The surface this binder covers is a long, mostly helical face of an ESAT-6-like protein from Actinomycetes. Methionines, leucines and aromatic rings line it, with polar and charged residues among them. The binder, a 92-residue miniprotein, lays its second and third helices along this face. Every structure here is computed, and every verdict on binding comes from those models, with nothing measured.

Target sequence: MSSYRFDFTQADATLTDMNQINTRIKTALSDMESSVERTLQEWTGAAQTQYYASKAAWNQAANEMTIYLEQARNTLLQISDNYGTTEQRHAQIWNDVRGG

Starting binder: DEFKKLIKEKEKQIKEVKKMLDDDDDDDEFKEAKKILKKIVKLQEEQLKNLKKLYKLVGKQGDEFTKDFVEIAKMQAEQLKLLKKMVKLLKQ

Folding the sequences together gives this model.
């Protein structure tokens, strides 16, 4: 049976990259929106309403994604720390027994 | 055209990632992390749906914004690629 360790460093880097791309997408959408909104006066009221609703839904999902990416990171960090903490705890237990 | 092709590929990739997350969850120490990744996939689906709506609304104004939508769709494809990598990392 092979021994493995969870590669938190690679997982952390991957989650960080996903969050950075999420930010880049928000920025690109925001930049495009500045140009689009110059033309909104030519749109029907229904089209304007749909645009702002879709924009709001996008921004909400992007904000929630940032939250969930951080939650995933924290969950995986706890798993990684438990491997380290468990080994430290076992070493402390052995030292206590040997000293007694 | 280019945007629509990117969207169809991303919909296919979302389905693949959902399947990867559903197949191996029962006795996994990463069960909680996989649940969170499932929520992230759902949010990427919602973003894709809303991007399609925005493309339809804005694209009626002309082709000047098509490049922006293609760029955003490409960045979303990169996120999905990274999400697949995350799922593979949790299978170790």
């Amino acid at each position: 049976m092979s021994s493995y360790r969870f590669d938190f460093t690679q997982a952390d880097a991957t989650l960080t990259d996903m969050n950075q791309i999420n930010t880049r997408i928000k920025t690109a959408l925001s930049d495009m929106e500045s140009s689009v909104e110059r033309t909104l006066q030519e749109w029907t009221g229904a089209a304007q309403t749909q645009y702002y609703a879709s924009k709001a839904a996008w921004n909400q999902a992007a904000n929630e994604m940032t939250i969930y990416l951080e939650q995933a990171r924290n969950t995986l960090l706890q798993i990684s720390d438990n491997y380290g903490t468990t080994e430290q705890r076992h070493a402390q237990i052995w030292n206590d027994v040997r000293g007694g | 055209d280019e945007f629509k092709k990117l969207i169809k590929e991303k919909e296919k990739q979302i389905k693949e990632v959902k399947k990867m997350l559903d197949d191996d969850d029962d006795d996994d120490e990463f069960k909680e992390a996989k649940k969170i990744l499932k929520k992230i996939v759902k949010l990427q689906e919602e973003q894709l749906k809303n991007l399609k709506k925005l493309y339809k609304l804005v694209g009626k104004q002309g082709d000047e914004f098509t490049k922006d939508f293609v760029e955003i769709a490409k960045m979303q494809a990169e996120q999905l690629k990274l999400l697949k990598k995350m799922v593979k990392l949790l299978k170790q």

Each candidate makes replacements in the template, the best binder so far, and is compared with it.

## Candidate 1

What does N50R/L54D/M86H do? Binder Asn50 only grazes the target, Leu54 rests on target Tyr51 and Ser54, and Met86 on target Ala11, Thr14 and Leu15.

The set is predicted to be severely damaging, and no reliable complex emerges. Putting polar groups in place of two hydrophobic contacts is a plausible cause, though the replacements cannot be separated.

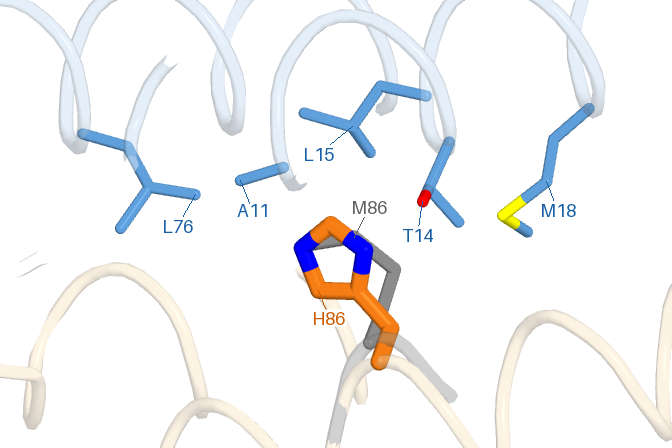
M86H laid onto the earlier pose near target Ala11, Thr14 and Leu15, with the old side chain gray, the new orange and target residues blue. In every panel, a dashed line is a polar contact in that particular model; a bond that most other predictions lack is treated as absent in the text.

## Candidate 2

Binder Glu29 hydrogen-bonds to target Tyr83, while Asp68 touches target Met32 and Glu78 target Ile21. How does E29K/D68N/E78H fare?

It is computed to be strongly unfavorable, leaving the binder's placement uncertain. Lysine cannot accept a hydrogen bond as glutamate does, but removing three acids together may also matter.

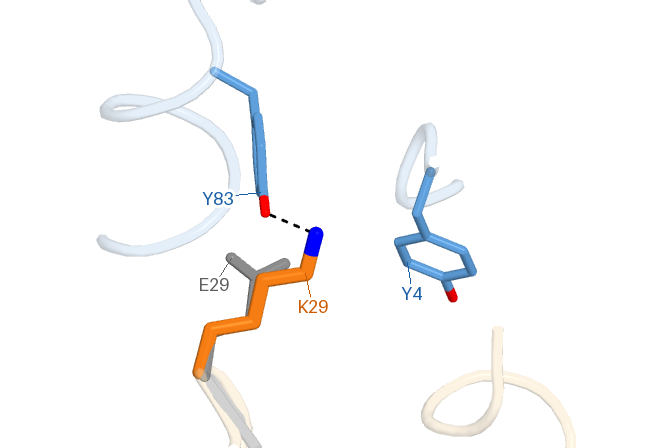
E29K beside target Tyr4 and Tyr83.

## Candidate 3

Binder Gln47 lies against target Trp58 and Ala61. What follows from Q47M?

The replacement is predicted to be tolerated, with no clear gain, so the template stays. Methionine keeps those partners and adds target Ala62. The glutamine's amide appears dispensable here.

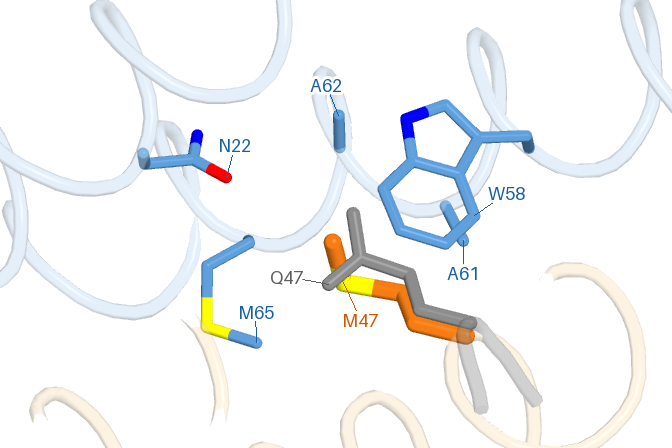
Q47M among target Trp58, Ala61 and Ala62.

## Candidate 4

What about K39D/I72Q/M86S? Binder Lys39 leans on target Tyr68, Ile72 on target Ala28, Leu29 and Trp58, and Met86 on the target patch around Thr14.

Together these are predicted to diminish binding sharply, and the model finds no dependable arrangement. Each replacement offers less nonpolar surface, so lost packing is a reasonable guess.

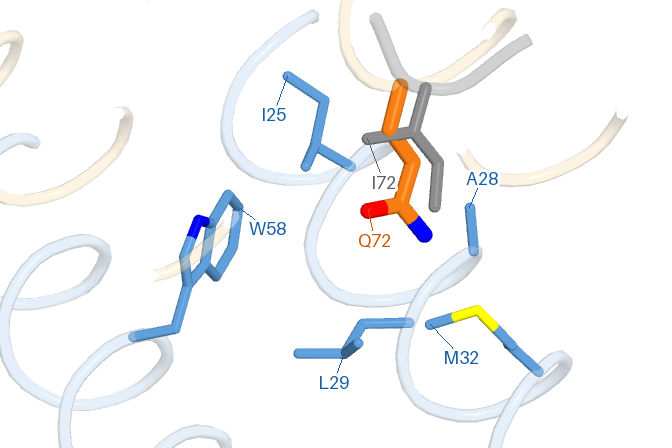
I72Q near target Ala28, Leu29 and Trp58.

## Candidate 5

Binder Leu82 sits against target Thr14, Asp17 and Met18. How much does L82I change?

It is predicted to be very damaging, and no trustworthy pose remains to explain why. Isoleucine branches closer to the backbone than leucine, which might suit either the helix or this site poorly.

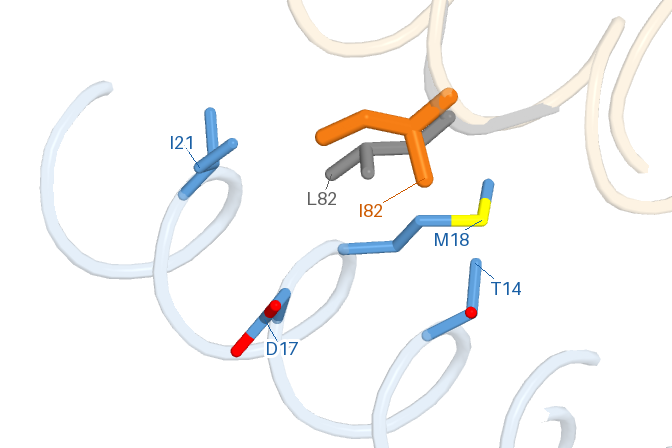
L82I laid onto the earlier pose, by target Thr14, Asp17 and Met18.

## Candidate 6

Binder Ile36 meets target Tyr68, Gln71 and Ala72; Leu43 meets target Ala61, Glu64, Met65 and Tyr68; and Gln61 hydrogen-bonds to target Trp43. What is the effect of I36V/L43D/Q61N?

The combination is computed to be unfavorable, with no convincing complex. Aspartate would bring a negative charge close to target Glu64, although the shorter side chains at 36 and 61 could contribute.

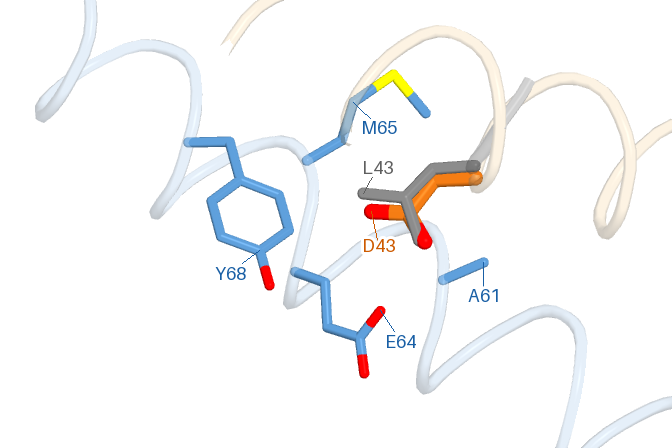
L43D facing target Ala61, Glu64, Met65 and Tyr68.

## Candidate 7

How does the target receive E32K/L82E/L89I? Binder Glu32 touches target Thr75, Leu82 borders target Asp17, and Leu89 covers target Gln10 and Ala11.

These replacements are predicted to diminish binding, and the pose becomes uncertain. Repulsion between the new glutamate and target Asp17 is one possible reason, untested on its own.

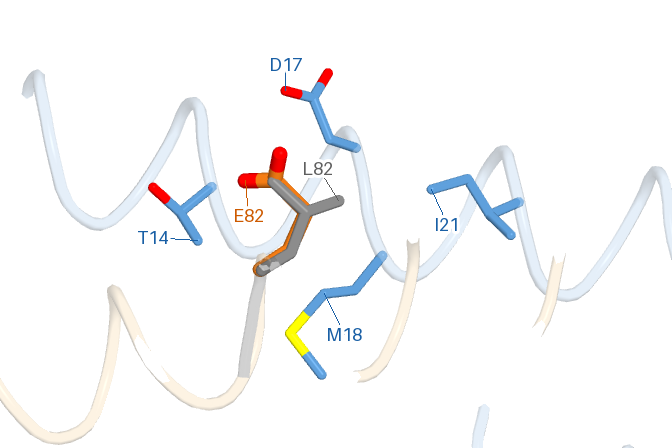
L82E near target Thr14, Asp17 and Met18.

## Candidate 8

Binder Leu43 nestles among target Ala61, Glu64, Met65 and Tyr68. What happens with L43F?

A large loss of binding is predicted, with no reliable placement. Phenylalanine is hydrophobic too, so the likely trouble is shape: a rigid ring may not fit where leucine does.

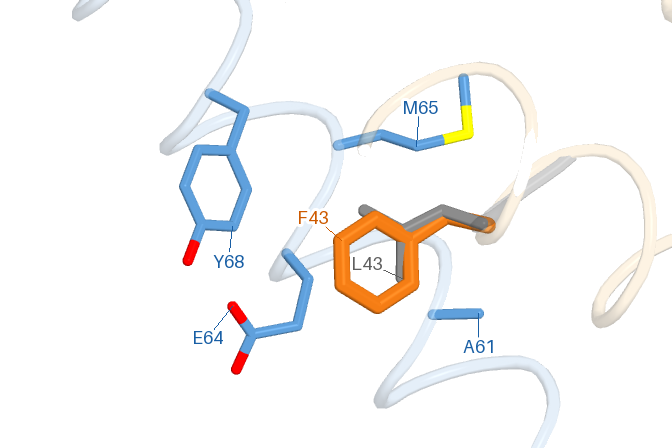
L43F among target Ala61, Glu64, Met65 and Tyr68.

## Candidate 9

What comes of I36L/N50T/L82K? Binder Ile36 contacts target Tyr68, Gln71 and Ala72, Asn50 skims target Ser54, Ala57 and Trp58, and Leu82 contacts target Thr14, Asp17 and Met18.

This set is predicted to boost binding greatly and becomes the template. Binder Lys82 keeps leucine's partners and forms a salt bridge with target Asp17. Thr50 settles against target Ser54 and Trp58, while Leu36 lets go of target Tyr68. Lysine's long stem and charged tip seem well matched to the site, but credit belongs to the whole set.

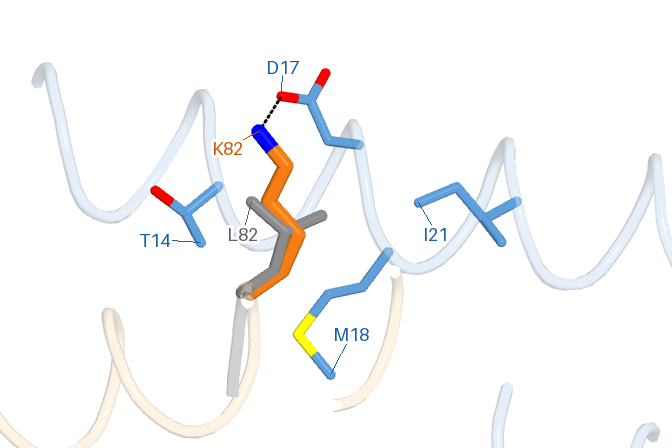
L82K alongside target Thr14, Asp17 and Met18.

## Candidate 10

Gln92, at the binder's end, has no lasting contact with the target. Does Q92I make a difference?

The computed outcome is essentially unchanged, and the template stands. Isoleucine finds no stable partner either, which probably explains why the added hydrophobicity earns nothing.

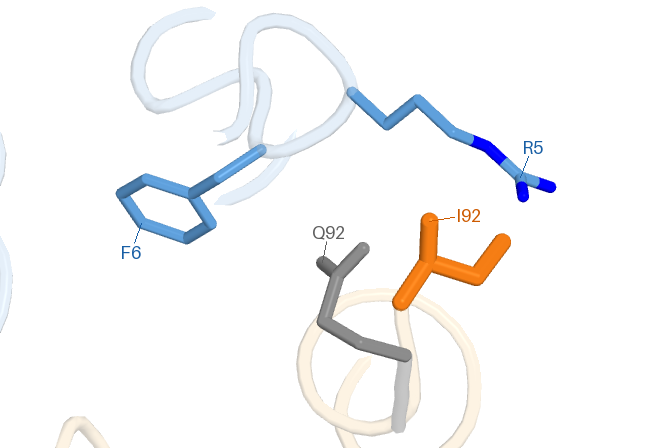
Q92I with target Arg5 and Phe6.

## Candidate 11

Binder Gln47 still lies on target Trp58 and Ala61. How does Q47L compare?

Leucine is predicted to be advantageous and is carried forward. It keeps both partners and also reaches target Met65. A compact nonpolar side chain plausibly suits this patch, although methionine's neutral result in the earlier template suggests that hydrophobicity alone is not enough.

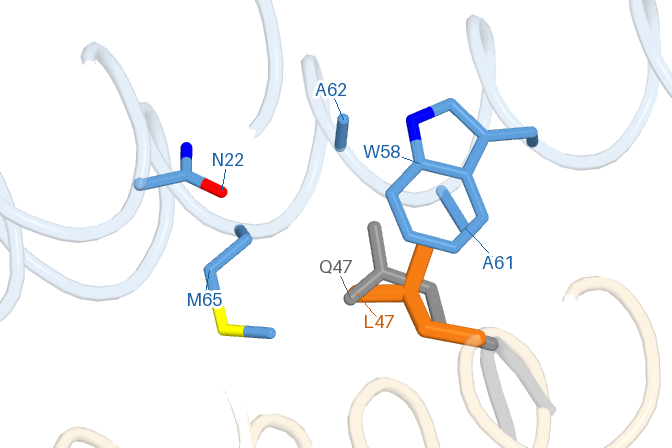
Q47L among target Trp58, Ala61 and Met65.

## Candidate 12

What does F30H/L47Y/Q61M bring? Binder Phe30 rests on target Phe6, Leu76 and Ile79, Leu47 on target Trp58, Ala61 and Met65, and Gln61 on target Trp43.

The result is computed to be highly unfavorable. Binder Tyr47 adds a hydrogen bond to target Asn22 and Met61 stays on target Trp43, but His30 only brushes the target, and binder Gln76 loses target Trp58. Weaker packing at 30 or crowding at 47 may outweigh the new bond.

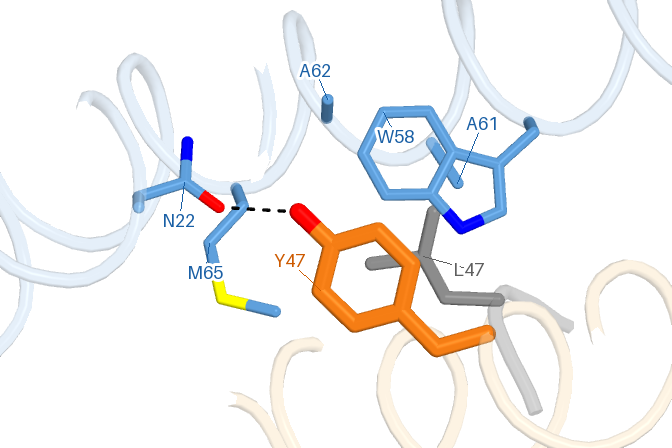
L47Y near target Asn22, Trp58, Ala61 and Met65.

## Candidate 13

Binder Asp68 touches target Met32. What does the model make of D68I?

It is predicted to be heavily damaging. Isoleucine still touches target Met32, binder Val58 gains contacts, and binder Gln76 loses target Trp58. These shifts do not readily explain so large a drop, but a nonpolar neighbor evidently does not guarantee that a nonpolar replacement helps.

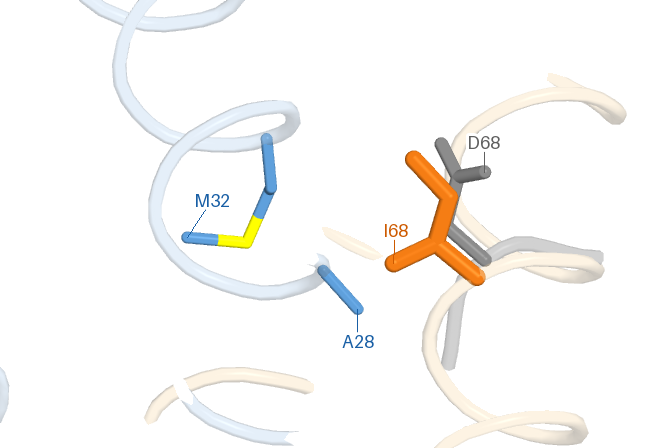
D68I beside target Ala28 and Met32.

## Candidate 14

Binder Lys53 skirts target Gln50 and Ser54, Gln61 lies on target Trp43, and Gln79 touches target Met18 and Ile21, hydrogen-bonding to the former's backbone. How does K53E/Q61R/Q79I turn out?

The trio is predicted to boost binding and becomes the template. Binder Glu53 hydrogen-bonds to target Ser54, and Arg61 remains on target Trp43. Ile79 gives up the backbone bond and sits against target Ile21 and Asn22, while binder Met75 also reaches target Ile21. The new bond and nonpolar packing may both help; neither is isolated.

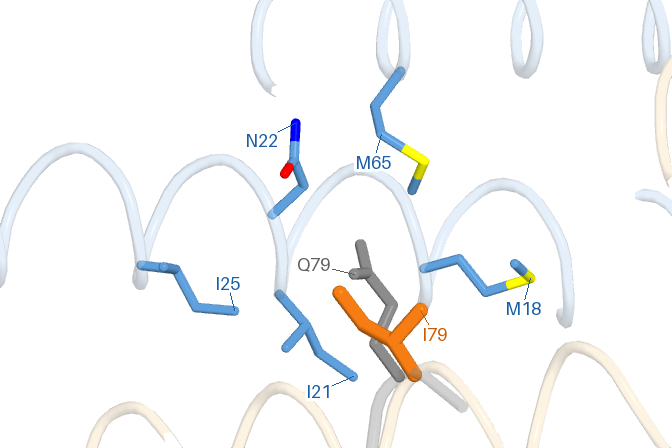
Q79I near target Met18, Ile21 and Asn22.

## Candidate 15

Where does E32Q/T50Y/M86S lead? Binder Glu32 contacts target Thr75, Thr50 contacts target Ser54, Ala57 and Trp58, and Met86 contacts target Ala11, Thr14 and Leu15.

Binding is predicted to diminish. Binder Gln32 keeps its partner, and Tyr50 extends to target Leu29 and Lys55 and hydrogen-bonds to target Glu33. However, Ser86 makes only faint contact, and binder Leu47 leaves target Ala61 and Ala62. The ring may displace its neighbors, while serine probably leaves its patch underfilled.

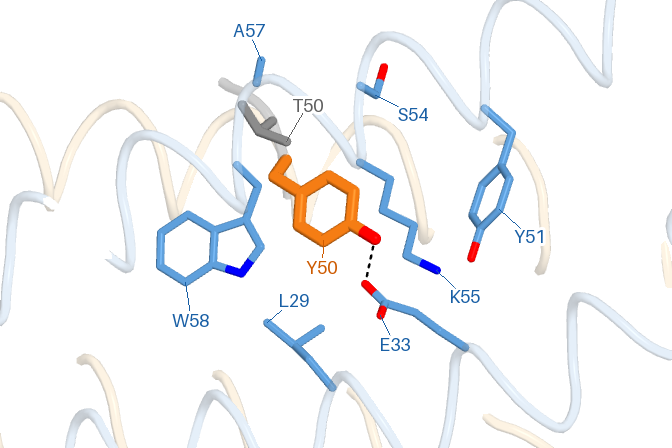
T50Y with target Leu29, Glu33, Ser54, Lys55 and Trp58.

## Candidate 16

Binder Glu29 bonds to target Tyr83, Leu36 touches target Gln71 and Ala72, and Ile79 touches target Ile21 and Asn22. What results from E29D/L36I/I79L?

The set is predicted to be tolerated, without advantage, and is not kept. Binder Asp29 preserves the hydrogen bond, Ile36 regains target Tyr68, and Leu79 adds target Met18 and Met65, while binder Met75 loses target Ile21. These positions seem to accept close relatives, though opposing effects could cancel.

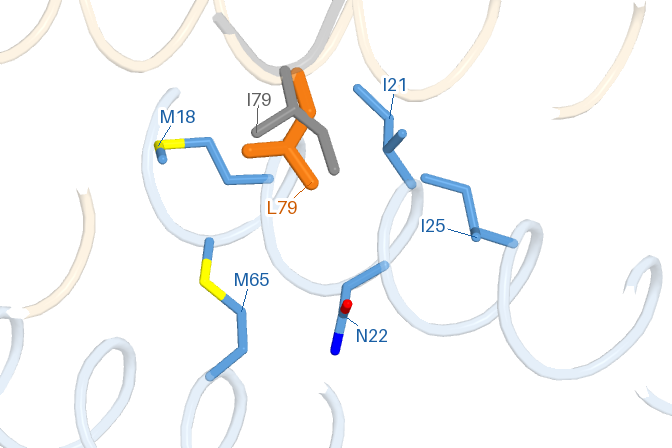
I79L among target Met18, Ile21, Asn22 and Met65.

## Candidate 17

Binder Met86 covers target Ala11, Thr14 and Leu15. What does M86K do on its own?

It is computed to be strongly unfavorable. Lysine loses target Leu15, and nearby binder Leu89 and Leu90 lose target Ala11 and Leu76, respectively. With no salt bridge to compensate, the charge probably unsettles a nonpolar patch. That reading fits the losses in the sets containing histidine or serine here.

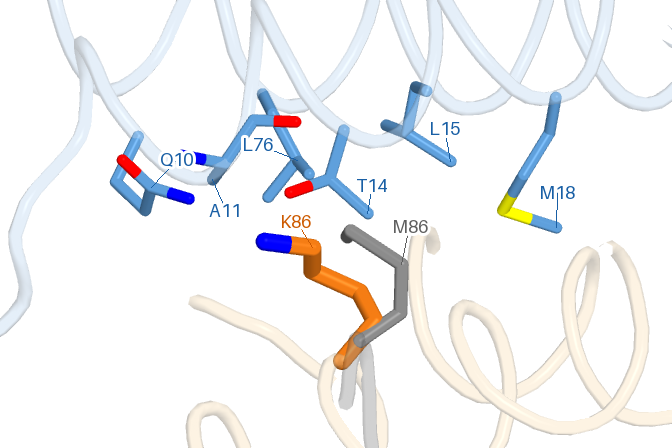
M86K near target Ala11, Thr14, Leu15 and Leu76.

## Candidate 18

In this template, binder Leu47 contacts target Trp58, Ala61 and Ala62. How does L47M perform?

Predicted binding is about level, and leucine stays. Methionine touches the same residues, so either seems to serve here. Their earlier comparisons with glutamine used different templates, which cautions against ranking the two firmly.

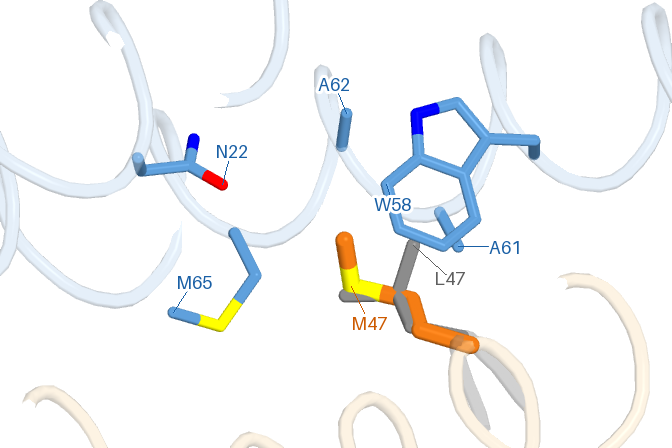
L47M by target Trp58, Ala61 and Ala62.

## Candidate 19

What is the outcome of L54F/E78L/K82E? Binder Leu54 meets target Leu29, Tyr51 and Ser54, Glu78 meets target Ile21, and Lys82 pairs with target Asp17.

The set is predicted to be damaging. Binder Leu78 keeps its partner, and Phe54 spreads to target Val36, Trp43 and Trp58, but the Glu53 hydrogen bond disappears and binder Leu47 loses target Ala61 and Ala62. Binder Glu82 puts a like charge beside target Asp17 in place of the salt bridge. Both repulsion and crowding are plausible causes.

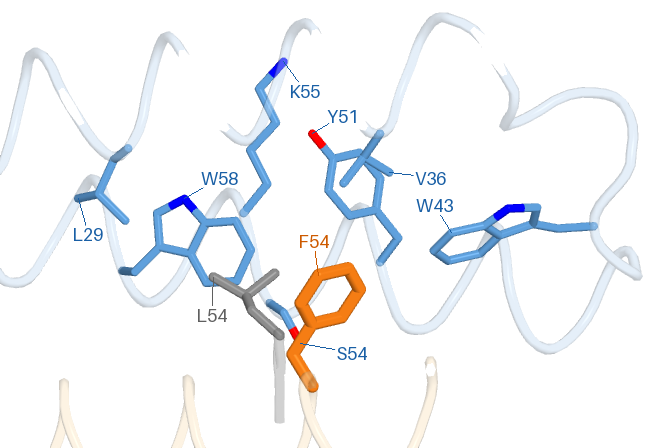
L54F among target Val36, Trp43, Tyr51, Ser54 and Trp58.

## The resulting binder

Candidate 14 is the best overall, carrying I36L/Q47L/N50T/K53E/Q61R/Q79I/L82K. Its modelled interface is confident, and it is predicted to bind far better than the starting design.

Its sequence: DEFKKLIKEKEKQIKEVKKMLDDDDDDDEFKEAKKLLKKIVKLQEELLKTLKELYKLVGKRGDEFTKDFVEIAKMQAEILKKLKKMVKLLKQ

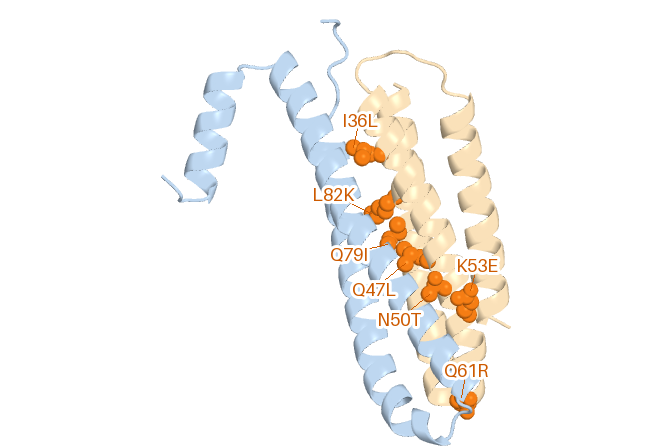
The whole complex, with the target pale blue, the binder pale orange and side chains that differ from the start as orange spheres.

## What this target wants

The predictions favor a long nonpolar strip with closely fitted side chains. On the binder's second helix, that means leucine at 43 against target Met65 and Tyr68, leucine or methionine at 47 beside target Trp58, and leucine at 54 against target Tyr51. On the third helix, they favor methionine at 86 over target Leu15. Binder Phe30 and Ile72 also cover nonpolar patches, though they were changed only in combinations. Leucine or isoleucine appears acceptable at 36 and 79.

The favored polar partners are a binder lysine at 82 facing target Asp17, an acid at 29 for target Tyr83, and glutamate at 53 for target Ser54, with a small threonine at 50. These rest on combined replacements and are less certain individually.

In the binder, the clearest things to avoid are phenylalanine at 43, isoleucine at 68 or 82, and lysine at 86, each predicted to be very damaging alone. Combined replacements also argue against an acid at 43 or 82, polar residues at 30, 54, 72 or 86, and large rings at 47, 50 or 54. Extra contacts alone do not raise predicted binding; the models favor side chains that match the local shape and charge.